The target is the minor tail protein.

Target sequence: MAVGRRFHSVTQRLTGAPVATGDTVVWRAPWPCRVTHIRAYRTGGAANAVNAKINSTNVLSANLTAGSSAFASGATDQTDDAGVGSGKMAAGDVLAFTVVSGDGTLLVLQADIEIDKDVTEL

Starting binder: SELVNVLQDLRENIPYFSDRQLRQLRRAVRRFLREIEQRIRRNGSEEDEEIREAAQELLRDIEQILRERS

In silico complex, binder last:
């Protein structure tokens, strides 16, 4: 058993400012990782409902309403298998921010990504 | 304010945005500036002035990056 081969994880935060309803691709994972949270903030307009997609699969199991006084945050379910809500990404998977509804003047989305780098692979 | 912090955080991230994302953001920030300037004329709060200033700085940065890439 290779105890301790995973000494650390790398956390990255991606930020985008999508405007139009629909999907905006923001990243392609260069190695396996997990989206742990989606965060959203808006100004103006009505409430924005947002999510994200890994390829074509929703990152959050329920859409997130963007905050207007602070970032709203939605956590993934962190299941072992890929699927709706899991946040799991394989190398080559595409992450997109999704604007489901609303018309905020400025909308900012963030994805927190946890990348388990095995030191021996680098 | 949280909005000022958001606008300042965007300035650090826009160098990594695509040209399409930058143009979309530029349009959104210009629209936001019109809205905040109207609010300032009605209300005149100091916080709104700080927000406007932060948005103007962001817009300047977006325009600079687009110029450098063209």
């Amino acid at each position: 058993m290779a105890v301790g081969r995973r000494f650390h994880s790398v956390t990255q935060r991606l930020t985008g400012a999508p405007v139009a309803t629909g999907d905006t691709v923001v990243w392609r994972a260069p190695w396996p990782c997990r989206v742990t949270h989606i965060r959203a903030y808006r100004t103006g307009g009505a409430a924005n409902a947002v999510n994200a997609k890994i390829n074509s699969t929703n990152v959050l199991s329920a859409n997130l309403t963007a905050g207007s006084s602070a970032f709203a945050s939605g956590a993934t379910d962190q299941t072992d298998d890929a699927g709706v809500g899991s946040g799991k990404m394989a190398a080559g998977d595409v992450l997109a921010f999704t604007v489901v509804s609303g018309d905020g003047t400025l909308l900012v989305l963030q994805a927190d990504i946890e990348i388990d780098k095995d030191v021996t692979e680098l | 304010s949280e909005l000022v912090n958001v606008l300042q955080d965007l300035r650090e991230n826009i160098p990594y945005f695509s040209d399409r994302q930058l143009r979309q953001l530029r349009r959104a920030v210009r629209r936001f500036l019109r809205e905040i300037e109207q609010r300032i004329r009605r209300n005149g709060s100091e916080e709104d002035e700080e927000i406007r200033e932060a948005a103007q700085e962001l817009l300047r940065d977006i325009e600079q990056i687009l110029r450098e890439r063209s």

All structures and outcomes here are computed, not measured, with each effect drawn from a comparison of predicted interfaces.

## Round 1: Positions 6, 7 and 13

With V6L, L7A and N13A, the predicted interaction suffers badly. In the starting binder's first helix, Val6 rests against the target's Tyr41, Phe71 and Val108, Leu7 grazes Leu106, and Asn13 meets Thr15. The variant cannot be placed reliably. Leucine may crowd the site while the alanines give up contact, but these effects cannot be separated.

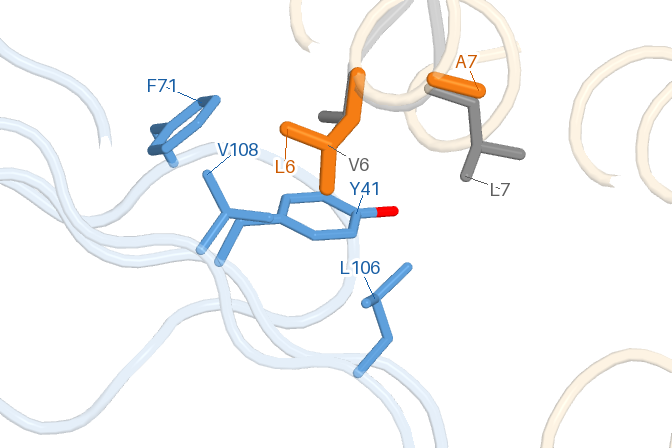
V6L and L7A laid onto the earlier pose near target Tyr41, Phe71, Leu106 and Val108, with old side chains gray, new ones orange and target residues blue. Each close-up shows one of several predicted models, with close polar atoms joined by dashes; the discussion ignores those that don't recur across predictions.

## Round 2: Positions 10, 28 and 35

The swaps L10F, A28E and E35D are predicted to be strongly destabilizing for binding. The binder's Leu10 lies against target Val108, while on the second helix Ala28 skims Val19, Thr105 and Leu106, and Glu35 hydrogen-bonds to Thr105. No dependable pose emerges. A bulky ring, a charge beside nonpolar groups or a shortened acid could each be responsible.

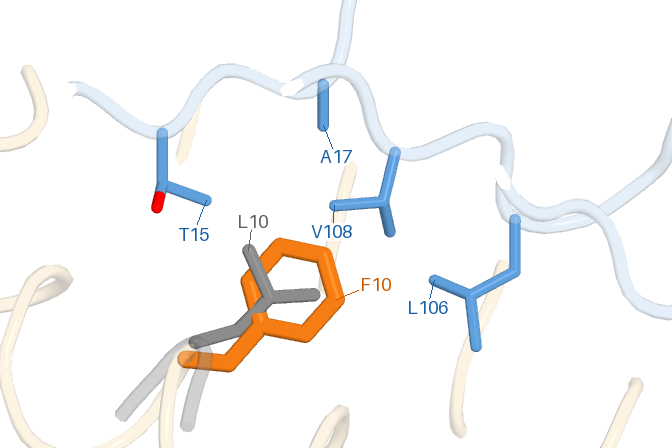
L10F with target Thr15, Ala17, Leu106 and Val108.

## Round 3: Positions 10 and 28

With L10A and A28G, modelled binding deteriorates sharply. Both swaps remove nonpolar surface from the binder, the first opposite target Val108 and the second near Leu106. Glycine also tends to loosen a helix. The variant's placement is uncertain, so these remain possible explanations only.

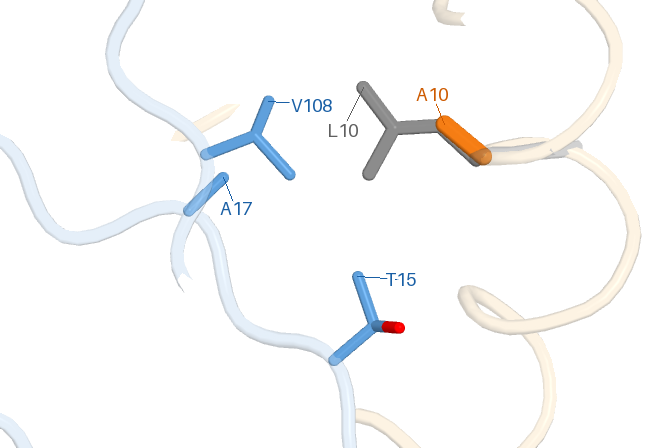
L10A laid onto the earlier pose, with target Thr15, Ala17 and Val108.

## Round 4: Positions 3 and 35

Placed in the working design, L3M and E35K shift predicted binding far in the unfavorable direction. The binder's Leu3 leans on target Tyr41, and methionine is a more flexible substitute. Lysine reverses the charge at position 35 and cannot accept a hydrogen bond from target Thr105. With no trustworthy pose, neither swap can be singled out.

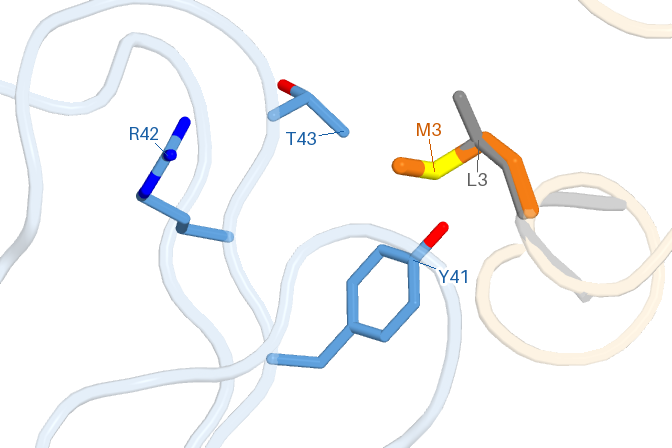
L3M laid onto the earlier pose, with target Tyr41, Arg42 and Thr43.

## Round 5: Positions 25, 29 and 35

Upon L25V, V29F and E35N, the complex is expected to form much less readily. The binder's Leu25 and Val29 both brush target Leu106. Valine shortens the first, phenylalanine enlarges the second, and asparagine may fall short of Glu35's partner, target Thr105. The modelled arrangement is too uncertain to show which matters.

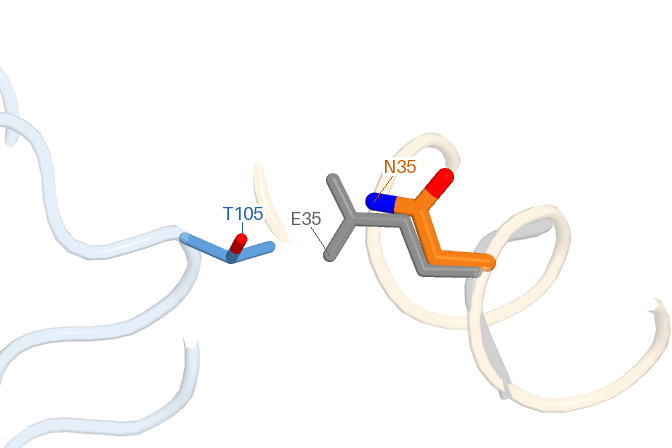
E35N laid onto the earlier pose, with target Thr105.

## Round 6: Positions 6, 28 and 32

With V6Y, A28T and F32Q on the binder, predicted affinity falls steeply, and no convincing pose is found. Tyrosine may be too large for Val6's place among target Tyr41, Phe71 and Val108. Threonine adds a branch near target Leu106, and glutamine removes the ring that Phe32 sets against target Thr43.

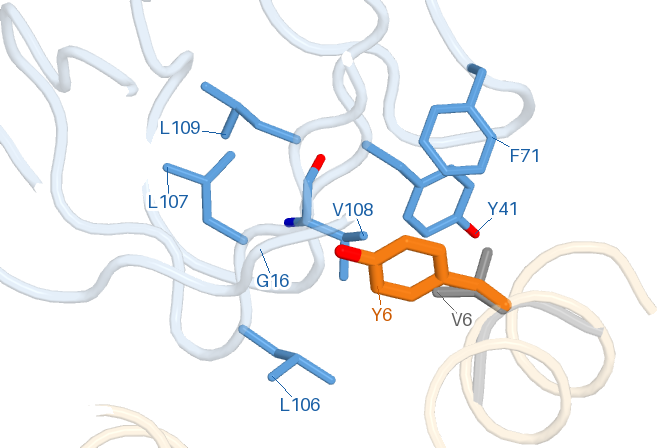
V6Y laid onto the earlier pose, with target residues including Tyr41, Phe71 and Val108.

## Round 7: Positions 17 and 35

The modelled interaction suffers with F17W and E35Y. Phe17, in the loop between the binder's helices, covers target Thr15 and Gly16, and tryptophan would need more room there. Tyrosine replaces the acid that bonds to target Thr105. The new contacts cannot be read with confidence, leaving the cause open.

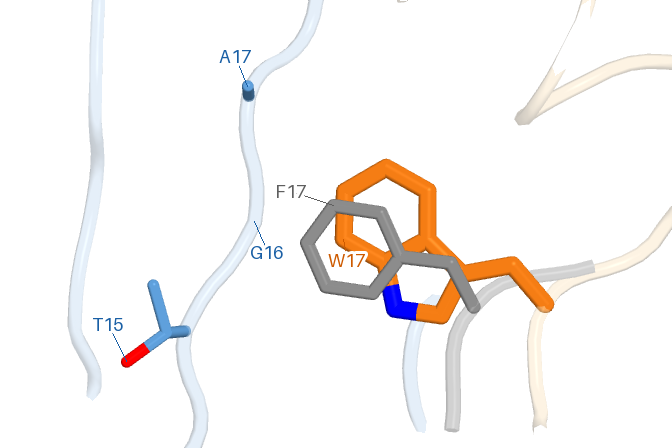
F17W with target Thr15, Gly16 and Ala17.

## Round 8: Positions 2, 6 and 10

Together, E2I, V6M and L10N are computed to destabilize binding severely. The binder's Glu2 lies along target Tyr41, Ser69 and Ala70, and isoleucine removes its charge. Methionine lengthens position 6, while asparagine offers a polar amide to the target's nonpolar Val108. Any of these might explain why the variant finds no clear position.

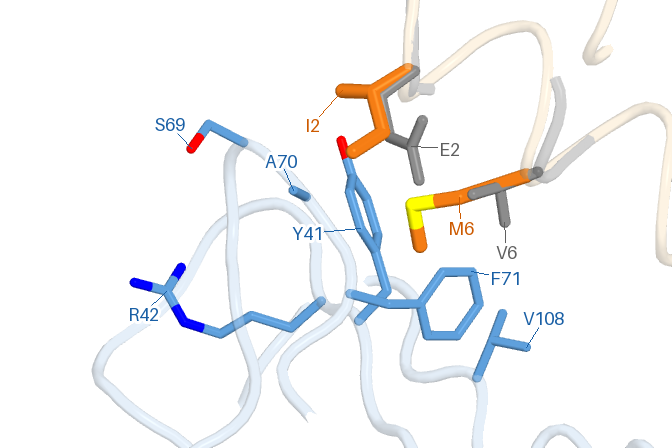
V6M and E2I laid onto the earlier pose, with target residues including Tyr41, Ser69, Ala70 and Phe71.

## Round 9: Position 6

With V6A alone, predicted binding improves. Where valine touches target Tyr41, Phe71 and Val108, alanine keeps only Phe71. Further along the helix, however, the binder's Asp9 gains contact and a hydrogen bond with target Thr15, and Asn13 bonds to that residue's backbone. The smaller side chain probably lets the helix settle against the target's strand, so trimming one contact makes others possible. This variant becomes the working design.

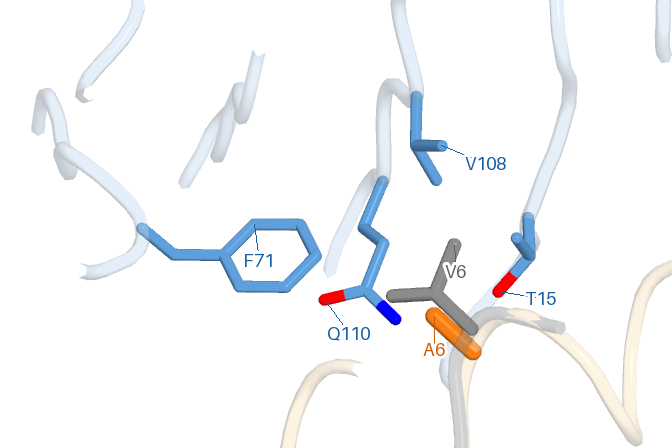
V6A, with the old binder laid onto the new pose, beside target Thr15, Phe71, Val108 and Gln110.

## Round 10: Positions 17 and 19

Added to the working design, F17Y and D19T bring a large favorable shift in predicted binding. The binder's Phe17 by now only grazes target Ala17, whereas tyrosine hydrogen-bonds to its backbone. Loops often leave backbone groups free for such a partner. The binder's Leu25 and Val29 also close on target Ala17 and Leu106 respectively, while Arg31 draws away from Thr105.

The new hydroxyl is the likelier cause, since binder position 19 makes no lasting target contact before or after, but an indirect effect of threonine cannot be excluded. Both swaps are carried forward.

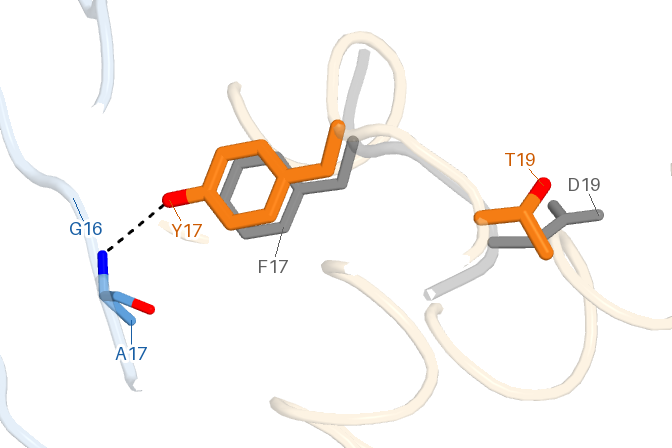
F17Y and D19T with target Gly16 and Ala17.

## Round 11: Positions 3, 13 and 17

Upon L3Y, N13S and Y17Q, the modelled complex forms far less readily. The binder's Tyr3 spreads across target Tyr41, Thr43, Phe71 and Val108. Yet Ser13 loses the hydrogen bond to target Thr15's backbone, Gln17 loses the one to Ala17's, and Leu25 parts from Ala17. Broader contact at one end apparently cannot offset these losses, though the larger ring could itself be disruptive.

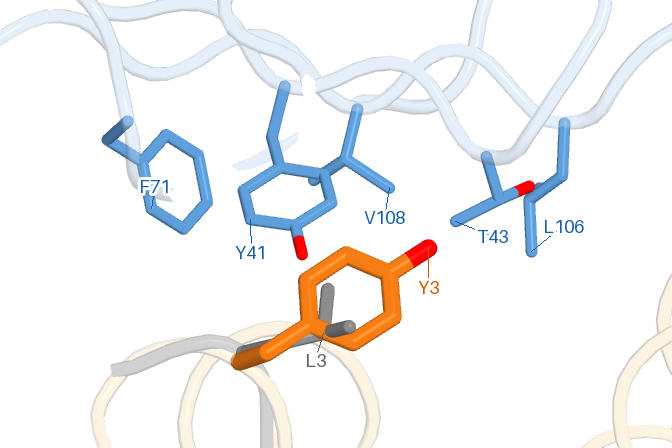
L3Y with target Tyr41, Thr43, Phe71, Leu106 and Val108.

## Round 12: Position 28

With A28N, predicted affinity roughly matches the working design's. Asparagine keeps alanine's contact with target Leu106 and also reaches Thr105, hydrogen-bonding to its backbone. The binder's Gln21 and Arg31 gain contact with target Val19 and Thr105 respectively, but Leu25 leaves Ala17 and Val29 leaves Leu106. Gains and losses seem to cancel, and the swap is not adopted.

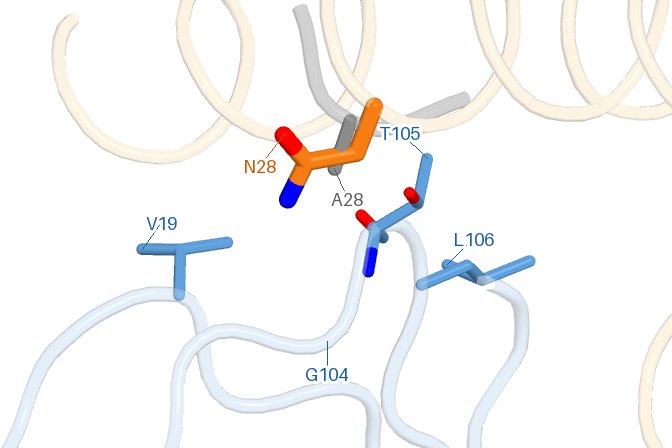
A28N with target Val19, Gly104, Thr105 and Leu106.

## Round 13: Positions 13, 28 and 31

The computed interaction benefits from N13V, A28N and R31L together. The binder's Asn28 again bonds to the backbone of target Thr105, with similar shifts at Gln21, Leu25 and Val29. Leu31 sits against that threonine, which arginine only skims, and its nonpolar side chain plausibly suits the threonine's methyl group. Val13 gives up the hydrogen bond to target Thr15 and retains only a faint contact.

Since A28N alone is neutral, the gain presumably needs one or both of the other swaps. All three enter the working design.

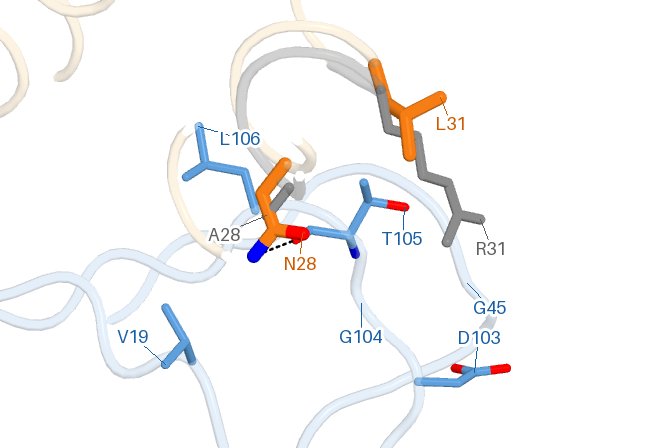
A28N and R31L with target residues including Val19, Asp103, Thr105 and Leu106.

## Round 14: Position 10

L10Y is predicted to be highly destabilizing for binding. The binder's Leu10 now lies along target Thr15, Gly16 and Ala17, and with tyrosine the pose becomes unreliable. Glycine's lack of a side chain allows a close approach, which leucine seems to fit and a rigid ring may obstruct. Earlier losses with phenylalanine, alanine and asparagine are consistent with a preference for leucine, though each came with other swaps.

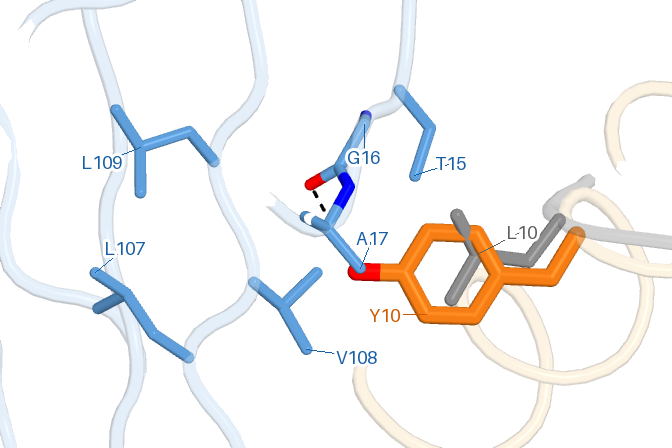
L10Y with target residues including Thr15, Gly16, Ala17 and Val108.

## Round 15: Position 6

With A6T, modelled binding deteriorates markedly. Threonine keeps alanine's contact with target Phe71, adds Val108 and hydrogen-bonds to Gln110. Meanwhile the binder's Leu3 loses Phe71, and Asp9 loses its hydrogen bond to Thr15. Threonine is branched like the original valine and probably props the helix away in the same manner, at a cost its own new bond cannot repay.

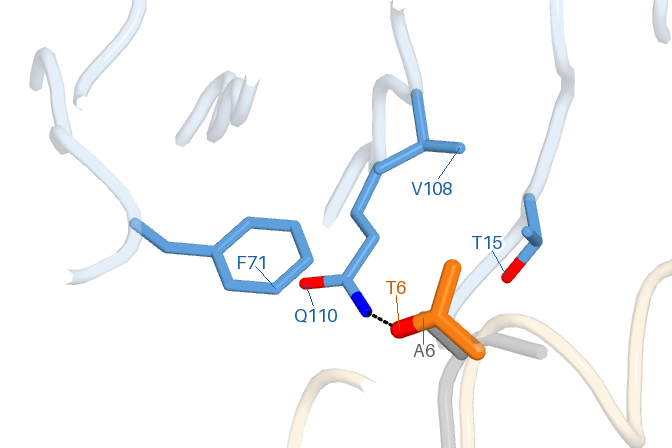
A6T with target Thr15, Phe71, Val108 and Gln110.

## Round 16: Position 3

L3K shifts predicted binding heavily for the worse. The binder's Leu3 nestles against target Tyr41 and Phe71. With lysine, the binder takes a different pose, and the new side chain meets Leu122 at the end of the target chain. The aromatic patch likely favors a compact nonpolar partner over a flexible, charged one.

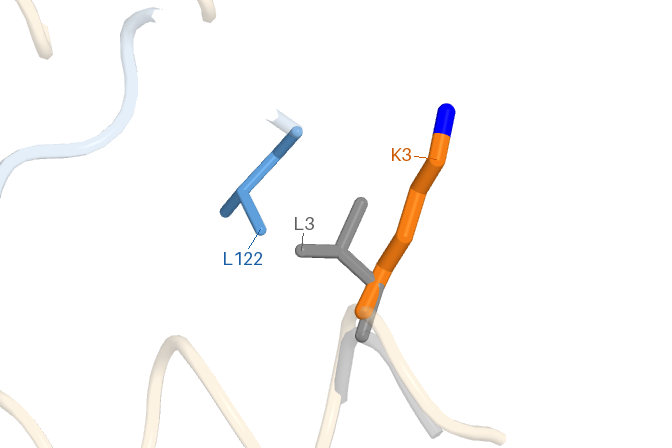
L3K, with the old binder laid onto the new pose, beside target Leu122.

## Round 17: Positions 9, 32 and 35

Upon D9M, F32V and E35H, the complex is expected to form far less readily. The binder's Met9 touches target Arg13 and Thr15 but lacks aspartate's hydrogen bond to Thr15. Val32 keeps target Leu106 but, unlike phenylalanine, misses Thr43. His35 loses Glu35's light touch on target Thr43 and Gly44. The binder's Leu3 and Asn28 also slip from Phe71 and Leu106 respectively, so the damage spans both helices and cannot be assigned to one swap.

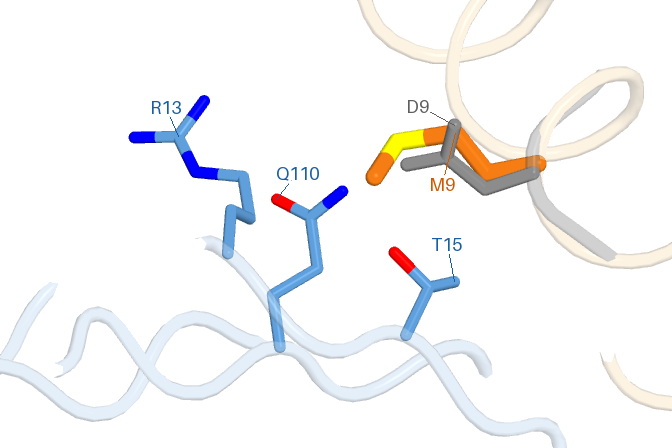
D9M with target Arg13, Thr15 and Gln110.

## Round 18: Position 24

With Q24L, predicted affinity stays about level with the working design's. Glutamine and leucine on the binder's second helix both rest against target Val19. Glutamine's methylene groups may already supply the nonpolar contact this loop residue can use. The swap is not kept.

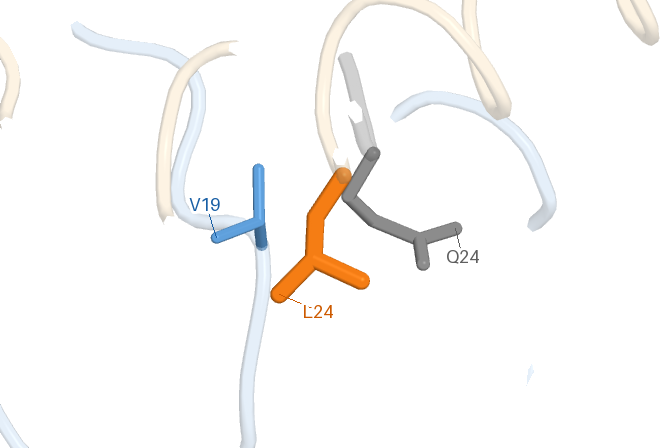
Q24L with target Val19.

## What the target favors

The best design overall is that of round 13, carrying V6A, N13V, F17Y, D19T, A28N and R31L. It has a confidently modelled interface and is predicted to bind far better than the starting binder.

Final binder: SELVNALQDLREVIPYYSTRQLRQLRRNVRLFLREIEQRIRRNGSEEDEEIREAAQELLRDIEQILRERS

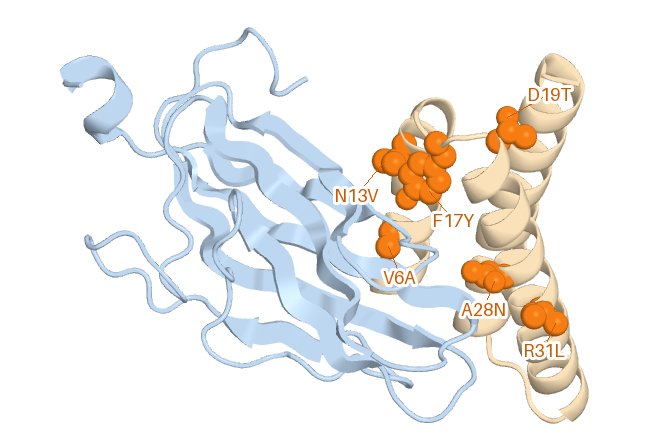
The final complex, with the target pale blue, the binder pale orange and side chains that differ from the start as orange spheres.

On the binder's first helix, the predictions favor nonpolar Leu3 against target Tyr41 and Phe71, a small Ala6 beside Phe71, and Leu10 along Thr15 to Ala17. These single-swap preferences are the best supported. Polar contacts accompany them: Glu2 forms a salt bridge with target Arg39, and Asp9 hydrogen-bonds to Thr15. In the binder's loop, Tyr17 appears to suit the site by reaching the backbone of target Ala17.

On the second helix, Gln21, Gln24 and Leu25 gather around target Val19, with leucine serving about equally at position 24. Asn28 bonds to target Thr105's backbone, Leu31 covers that threonine, and the ring of Phe32 spans Thr43 and Leu106. The support for these last three comes from combined swaps.

The predictions argue against lysine at binder position 3, branched or larger residues at position 6, and tyrosine at position 10. They favor side chains that let both helices stay seated over those that add a local contact at the expense of their neighbors.